Researcher: The target is an archaeal HesA/MoeB/ThiF family protein, and the binder is a nanobody, with each chain numbered sequentially.
Target sequence: MDLSVSEKERYDRQMRISGWGEEGQKKLKQSKVVVMGMGGLGCPASIYLAAAGVGNLVLVDKESSELSNLNRQILHWQKDLGRPKVLSAKEKIEELNSEIKVEAIKTEINEKNIEELVSGATVILDAMDNFRVRFLINRVCVEKTIPFVHAGIYGFQGQMTTIFPGKGPCLRCIFPQTPPETERFPVAGVTPGILGVLQATEVIKLIVGLGEPLIGKILFFDGEDMTFITCEVPRNPDCIICKKV
Starting nanobody sequence: QVQLVESGGGVVQTGDSLMLSCTVSGHISDYSISGWFRQTPRKQREFVAAITWDGTLKIYGNSVKGRFTVSRDNAKNMVYLRMNSLKPEDTAVYFCAVLDDGNLGRLFGRRYDYWGQGTQVTVSS

Predicted structure:
Amino acid sequence: MDLSVSEKERYDRQMRISGWGEEGQKKLKQSKVVVMGMGGLGCPASIYLAAAGVGNLVLVDKESSELSNLNRQILHWQKDLGRPKVLSAKEKIEELNSEIKVEAIKTEINEKNIEELVSGATVILDAMDNFRVRFLINRVCVEKTIPFVHAGIYGFQGQMTTIFPGKGPCLRCIFPQTPPETERFPVAGVTPGILGVLQATEVIKLIVGLGEPLIGKILFFDGEDMTFITCEVPRNPDCIICKKV
Amino acid sequence: QVQLVESGGGVVQTGDSLMLSCTVSGHISDYSISGWFRQTPRKQREFVAAITWDGTLKIYGNSVKGRFTVSRDNAKNMVYLRMNSLKPEDTAVYFCAVLDDGNLGRLFGRRYDYWGQGTQVTVSS
């Protein structure tokens, strides 16, 4: 699938990066990325994946936008209050880049639909805010050998890692026990803005084949100190998910 | 009431090793995270190390990575910091801390729920 003249112009600056080129851009054009969650992480991640030319974006979220979202969910504006988040986001993404395909799916992610939702995906972007769905994504992606980029945030802090089945630990290796859920946790809007863009960076690196993805590593961010720490994490030999594969 | 008490501080020479201990008393959750921080006068507390309750994840600050090791003994309610190849810049008051909600996003931050009183480590040239 060749790049058009307009696509070469749109993506010129990134294609100049050594190791990206037209070949890297064609990989992005042919790719399918499923963004699970269209909140504080999903909004900045999806808009930058669209700007980069990810050819097929699938946006998944069960909710409609609320006033309390507007400190961080930057694709949902005052006029979008009460609208499905996925439709609100799809419209802005299509206005930004008309050369990609965007699919909006308003649904609750669960065991009945997760396999269909990830079907044919090149990479999953885990922008969820609850552990139950995060571990469901982990199990299905490991079973189907689909890489995904995980992130979580709290206040001014966050962490992220890239799960590449067969090459490193899965999310269950890192978290043998599921942490308790917290509703309405504190969050400065800039925190998911930063982490969501970093998730998009990982997705692009995976698809283009550049740099060093966070496989077997967790990146921790503290916005109060402007500190990043990377920690290496081995596979857990007793992992109930990875042990079976 | 949760209390943390550090011990093992002292005066050592450059290149020496030292082990700090932290005794944790009171009720804390099975998913708590224990951390070590340090502070010199007029500076903010610096993250040193953290360990999850089950010991599967250990995180180190960039200035101590490769030299320090964090560990825990849940049967004794103890958390340890083994400090090798000590340098004068490691001189500080070292604090034990506990994060009692299991939130990995807070793992290396300065806003842990419980703090000890600190123990002085001084590394001479």
């Amino acid at each position: 699938m060749d790049l058009s003249v307009s696509e070469k112009e749109r993506y010129d600056r990134q294609m100049r990066i050594s190791g990206w080129g037209e070949e890297g851009q064609k990989k992005l054009k042919q790719s399918k990325v499923v963004v699970m969650g269209m909140g504080g992480l999903g909004c900045p991640a999806s808009i930058y994946l669209a700007a980069a030319g990810v050819g097929n974006l699938v946006l998944v979220d069960k909710e409609s936008s609320e006033l309390s979202n507007l400190n961080r969910q930057i694709l949902h504006w005052q006029k979008d209050l009460g609208r499905p988040k996925v439709l609100s986001a799809k419209e802005k993404i299509e206005e930004l880049n008309s050369e990609i395909k965007v699919e909006a799916i308003k649904t609750e992610i669960n065991e009945k639909n997760i396999e269909e939702l990830v079907s044919g995906a090149t990479v999953i972007l885990d922008a969820m805010d609850n552990f139950r769905v995060r571990f469901l994504i982990n199990r299905v992606c490991v079973e189907k050998t689909i890489p995904f980029v995980h992130a979580g945030i709290y206040g001014f802090q966050g962490q992220m890692t890239t799960i590449f089945p067969g090459k490193g630990p899965c999310l269950r290796c890192i978290f043998p026990q599921t942490p308790p859920e917290t509703e309405r946790f504190p969050v400065a809007g800039v925190t998911p803005g930063i982490l969501g863009v970093l998730q998009a960076t990982e997705v692009i690196k995976l698809i283009v084949g550049l740099g060093e993805p966070l496989i077997g590593k967790i990146l921790f961010f503290d916005g109060e100190d402007m500190t990043f720490i990377t920690c290496e994490v081995p596979r857990n030999p007793d992992c109930i998910i990875c042990k079976k594969v | 009431q949760v209390q943390l008490v550090e011990s093992g501080g002292g005066v050592v020479q450059t290149g020496d090793s030292l082990m700090l201990s932290c005794t944790v008393s009171g009720h804390i959750s099975d998913y708590s995270i224990s951390g070590w921080f340090r502070q010199t006068p007029r500076k903010q507390r610096e993250f040193v190390a953290a360990i999850t309750w089950d010991g599967t994840l250990k995180i180190y600050g960039n200035s101590v990575k490769g030299r320090f090791t964090v560990s825990r003994d849940n049967a004794k309610n103890m958390v340890y910091l083994r400090m090798n190849s000590l340098k004068p810049e490691d001189t500080a008051v070292y604090f034990c801390a506990v994060l009692d909600d299991g939130n990995l996003g807070r793992l290396f931050g300065r806003r842990y729920d419980y703090w000890g009183q600190g123990t002085q480590v001084t590394v001479s040239s």
Structures and outcomes alike are computed: each binding effect is read from a modelled complex and how its interface scores, not measured. The first variant is T56I, in CDR2. What does the edit do?

Modeller: It is predicted to be neutral, so the starting design remains the current lead. The binder's T56 sits at the edge of the interface, only brushing the target's P176. I56 is just as marginal, grazing P176 and N236. Isoleucine is greasier than threonine, but it probably buries too little surface here for that to count.

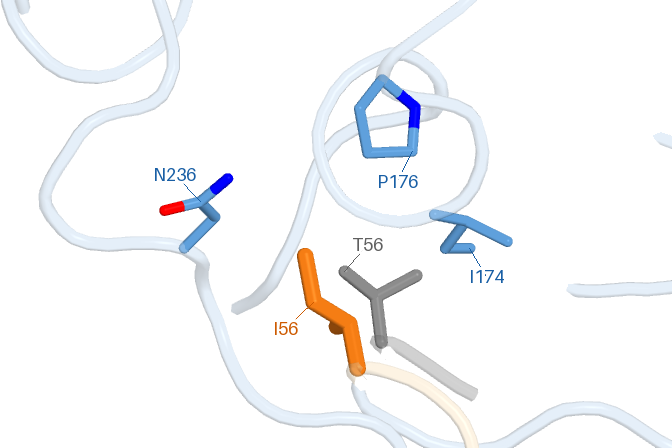
T56I in the binder, with the old side chain in gray, the new one in orange and the target's I174, P176 and N236 in blue. Only one of the repeated predictions is pictured each time, with dashes for its possible hydrogen bonds; a bond that most other predictions lack is treated as absent in the text.

Researcher: Next is Y31I, in CDR1. It swaps an aromatic ring for a branched aliphatic chain. How does it fare?

Modeller: The prediction is neutral, and the lead does not change. Y31 rests against the target's P180. I31 keeps that contact and adds Q177, while the binder's R110 also gains packing against the target's E224. A likely reading is that this proline-containing loop accepts a nonpolar side chain with or without a ring.

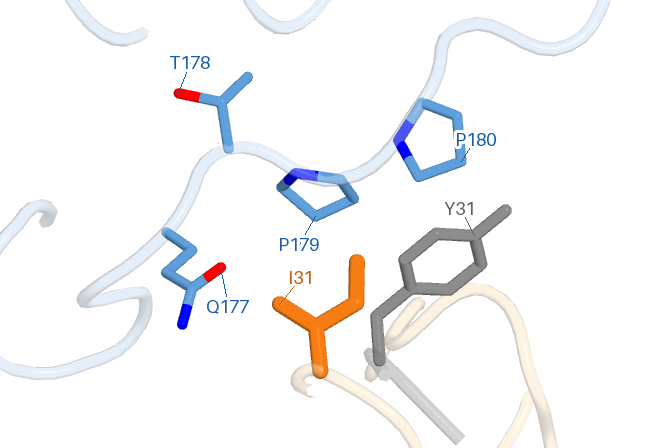
Y31I in the binder, with the target's Q177, T178, P179 and P180.

Researcher: What about R106D, in CDR3? That one reverses a charge.

Modeller: Even so, this variant is predicted to be neutral, and the starting design stays in front. R106 lies against the target's Y154, and D106 still does. Around it, the binder's F108 picks up Q157, while R110 loses its salt bridge with D225 but keeps the one with E224. Since reversing the charge changes so little, the positive charge at 106 probably isn't doing much for the interface.

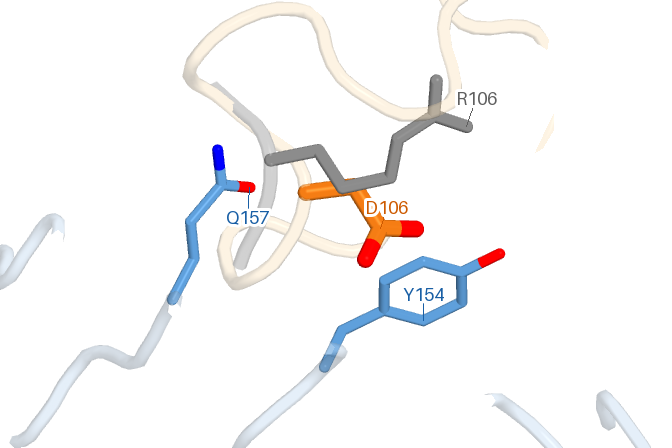
R106D in the binder, with the target's Y154 and Q157.

Researcher: Now F108L, also in CDR3, trading an aromatic side chain for a smaller aliphatic one.

Modeller: This edit is predicted to be beneficial, and F108L becomes the current lead. F108 packs against four target residues, F220, F221, D222 and I229, and L108 touches the same four. Contacts at 108 therefore don't account for the gain. Perhaps the smaller side chain simply fits this largely nonpolar patch better. The model also shows a new backbone-to-backbone hydrogen bond between the binder's G105 and the target's G158.

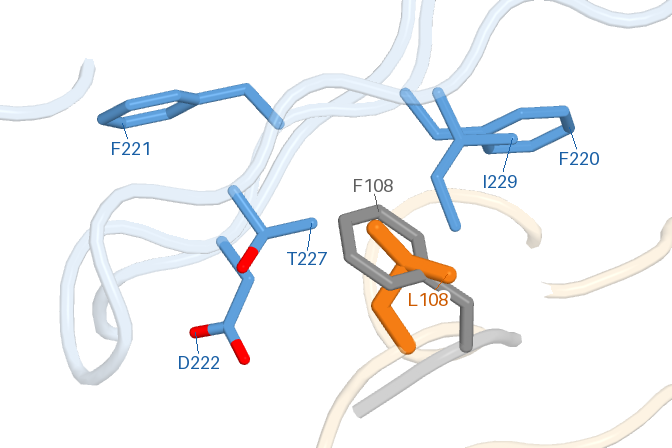
F108L in the binder, with the target's F220, F221, D222, T227 and I229.

Researcher: With L108 in place, consider N103A, near the start of the same loop. It removes a polar side chain.

Modeller: Predicted to be neutral, so F108L stays the lead. N103 makes only slight contact with the target's Y154 and Q159, and A103 has no lasting contact at all. Two neighbours in the binder also loosen: Y31 no longer packs on P179, nor L104 on Q159. Because N103 contributes so little contact, its loss plausibly costs little.

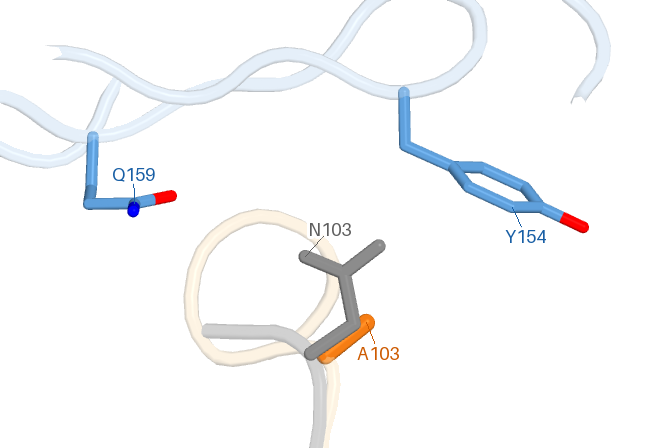
N103A in the binder, with the target's Y154 and Q159.

Researcher: L104M is one position along. Does a longer, more flexible nonpolar side chain matter there?

Modeller: Not by this prediction, which is neutral; the lead is kept. L104 packs on the target's Q159 and F175. M104 holds on to F175 but exchanges Q159 for I174. Both side chains are nonpolar and of similar bulk, which may be why one serves about as well as the other.

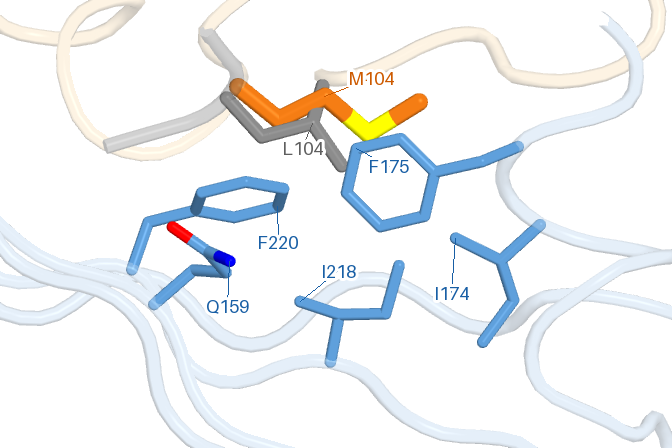
L104M in the binder, with the target's Q159, I174, F175, I218 and F220.

Researcher: Back in CDR1, Y31V tries a still smaller aliphatic residue, now alongside L108.

Modeller: This variant, too, is predicted to be neutral, and F108L remains the design to beat. In the lead, Y31 packs against the target's Q177, P179 and P180, and V31 reaches all three. The binder's L104 also gains contact with F220, without a predicted improvement overall. As with Y31I, the tyrosine's ring seems dispensable, probably because a modest nonpolar side chain can cover the same prolines.

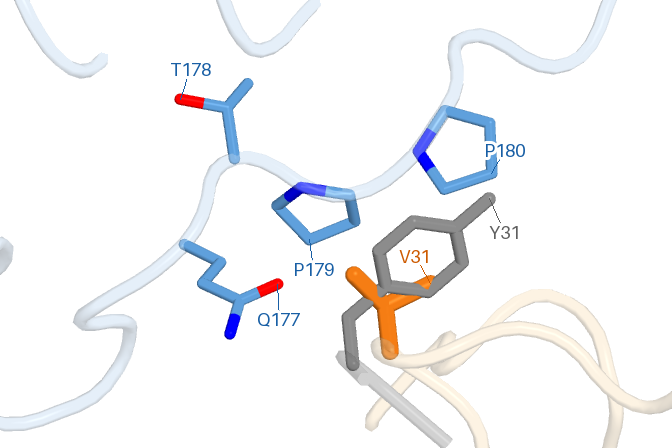
Y31V in the binder, with the target's Q177, T178, P179 and P180.

Researcher: L108N returns to the position that defines the lead. It is close to leucine in size, but polar.

Modeller: The edit is predicted to be deleterious, so L108 stays. Where L108 packs on F220, F221, D222 and I229, N108 keeps only I229. The binder's G105 also loses its backbone hydrogen bonds to the target's G158 and Q159. The likeliest cause is polarity: an amide gains little from a mostly greasy surface and pays to give up water.

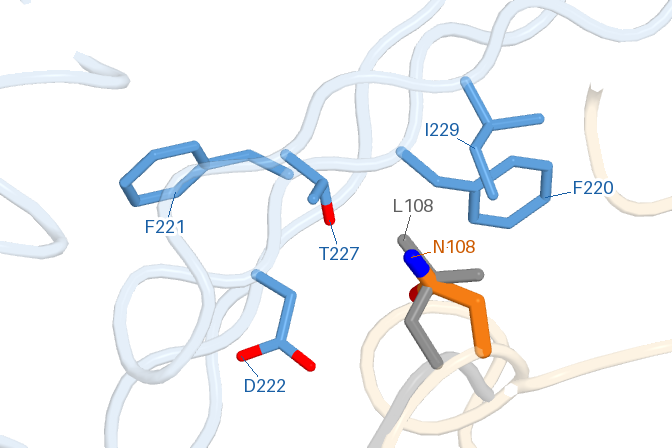
L108N in the binder, with the target's F220, F221, D222, T227 and I229.

Researcher: R110K keeps the positive charge but changes the group that carries it. What happens at the acidic patch?

Modeller: The predicted effect is neutral, and the lead stands. R110 forms salt bridges with the target's E224 and D225, whereas K110 keeps only the one with D225. Either side chain brings a positive charge to an acidic stretch, which is probably what matters most here.

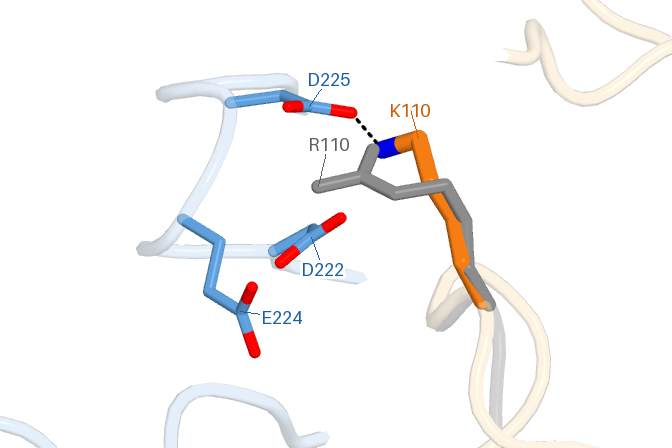
R110K in the binder, with the target's D222, E224 and D225.

Researcher: Then L107V, beside L108, which shortens an aliphatic side chain.

Modeller: It is predicted to be beneficial, and F108L+L107V is the new current lead. L107 packs on the target's F220, and so does V107. Meanwhile the hydrogen bond between the backbones of G105 and the target's G158 disappears. The listed contacts do not explain the gain. All they show is that valine, though smaller, still covers F220.

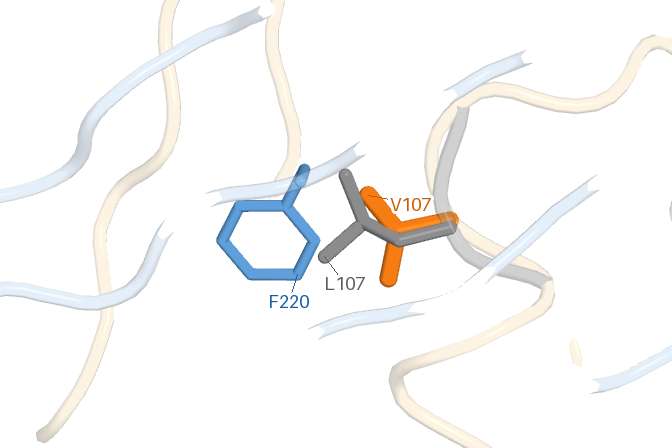
L107V in the binder, with the target's F220.

Researcher: On that background, G105A adds a single methyl group in CDR3. Is there room for it?

Modeller: There appears to be: the variant is predicted to be beneficial, and F108L+L107V+G105A takes over as the lead. G105 has no side chain, and its contact is a backbone hydrogen bond to the target's Q159. With A105 that bond is no longer seen, but the residue now packs on I153 and G158. The binder's L104 also reaches F220. The added nonpolar contact may outweigh the lost hydrogen bond.

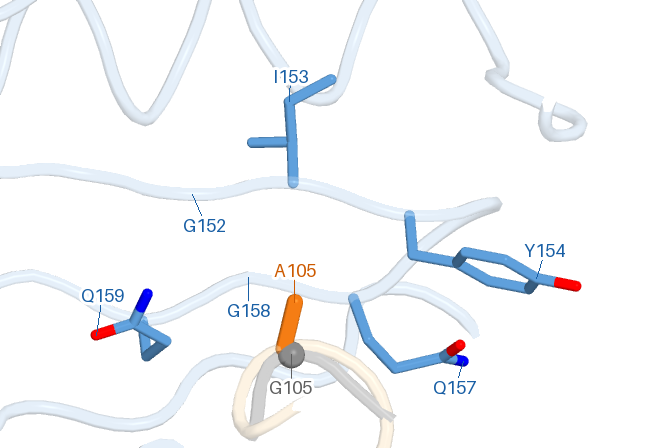
G105A in the binder, with the target's G152, I153, Y154, Q157, G158 and Q159.

Researcher: Moving to CDR2, L57I changes only the branching of a nonpolar side chain. Does the shape matter?

Modeller: Apparently not much, as the edit is predicted to be neutral and is not carried forward. L57 packs on the target's I218 and V233. I57 keeps V233 and trades I218 for I174. One nonpolar partner replaces another, so the hydrophobic character of the contact is preserved.

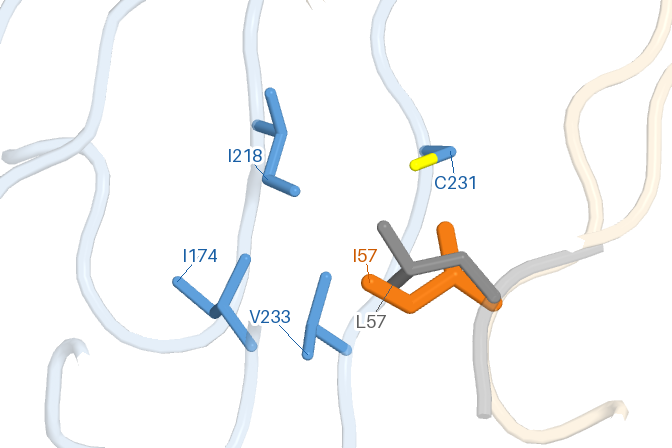
L57I in the binder, with the target's I174, I218, C231 and V233.

Researcher: T56V revisits the CDR2 edge, this time with a side chain almost the same size as threonine but without its hydroxyl.

Modeller: It is predicted to be neutral, and T56 is kept. In the lead, T56 has slight contact with the target's C173 and P176; V56 has equally slight contact with C173 and P234. The binder's Y31 also drops its contact with P179. Like T56I, this variant suggests that position 56 is too peripheral for extra greasiness to pay.

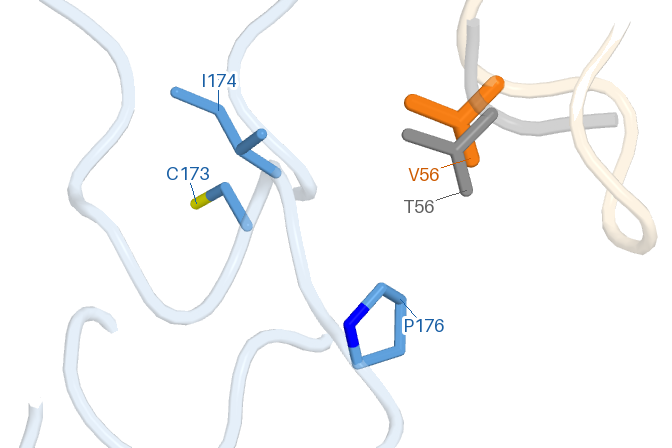
T56V in the binder, with the target's C173, I174 and P176.

Researcher: And L108I, which keeps position 108 aliphatic but moves the branch point?

Modeller: That is predicted to be neutral, so L108 is retained. I108 packs on the same four target residues as L108: F220, F221, D222 and I229. Elsewhere, Y31 loses P179. The two side chains are equally nonpolar and the same size, which fits their similar standing.

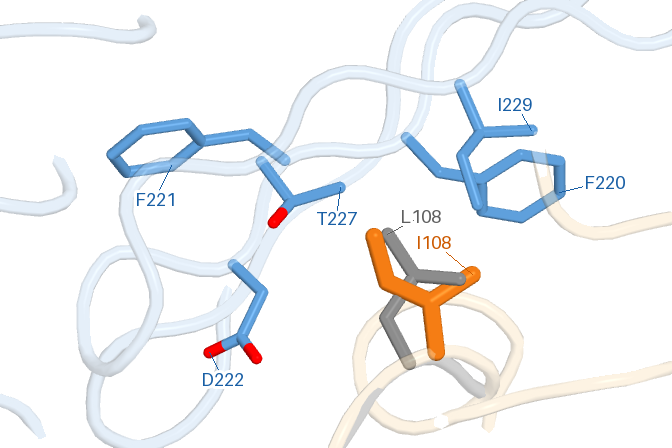
L108I in the binder, with the target's F220, F221, D222, T227 and I229.

Researcher: Which design comes out best overall, and how does it compare with the start?

Modeller: The best is F108L+L107V+G105A. Together the three edits are predicted to be strongly beneficial relative to the starting nanobody, and the interface is modelled with confidence. Whether it really binds is unknown.
Final nanobody sequence: QVQLVESGGGVVQTGDSLMLSCTVSGHISDYSISGWFRQTPRKQREFVAAITWDGTLKIYGNSVKGRFTVSRDNAKNMVYLRMNSLKPEDTAVYFCAVLDDGNLARVLGRRYDYWGQGTQVTVSS

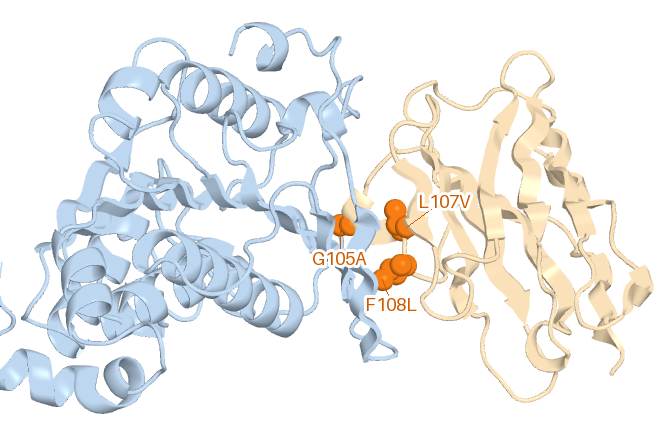
The whole final complex, with the target in pale blue, the binder in pale orange and the side chains of F108L, L107V and G105A as orange spheres.

Researcher: So what does this target want from a binder?

Modeller: Above all, the predictions favor a nonpolar CDR3 centred on the target's F220. At 108, aliphatic side chains do best: leucine is preferred to phenylalanine, isoleucine matches leucine, and polar asparagine is the one to avoid. At 107, valine is favored over leucine, for reasons the contacts leave open. At 105, alanine is favored over glycine, probably through its contact with I153 and G158.

Next to that patch, the target's E224 and D225 call for positive charge. In the final model R110 pairs with D225 and R111 with E224. Lysine is tolerated at 110, while R111 is untested.

Around this core, several positions need only keep their general character. Position 104 accepts leucine or methionine, 57 accepts leucine or isoleucine, and 31 accepts tyrosine, isoleucine or valine against the proline-containing loop. F47 and I59 add nonpolar contacts with I229, F220 and C231, and the side chain of N62 hydrogen-bonds to the backbone of F228, but none of the three is tested by an edit.

Positions 56 and 103 look like poor places to seek gains, at least with the nonpolar replacements tried. At 106, arginine and aspartate come out alike, so charge there seems to matter little. A final caution: the contact lists are an incomplete guide, because two of the three favored edits leave the edited residue touching the same target residues as before.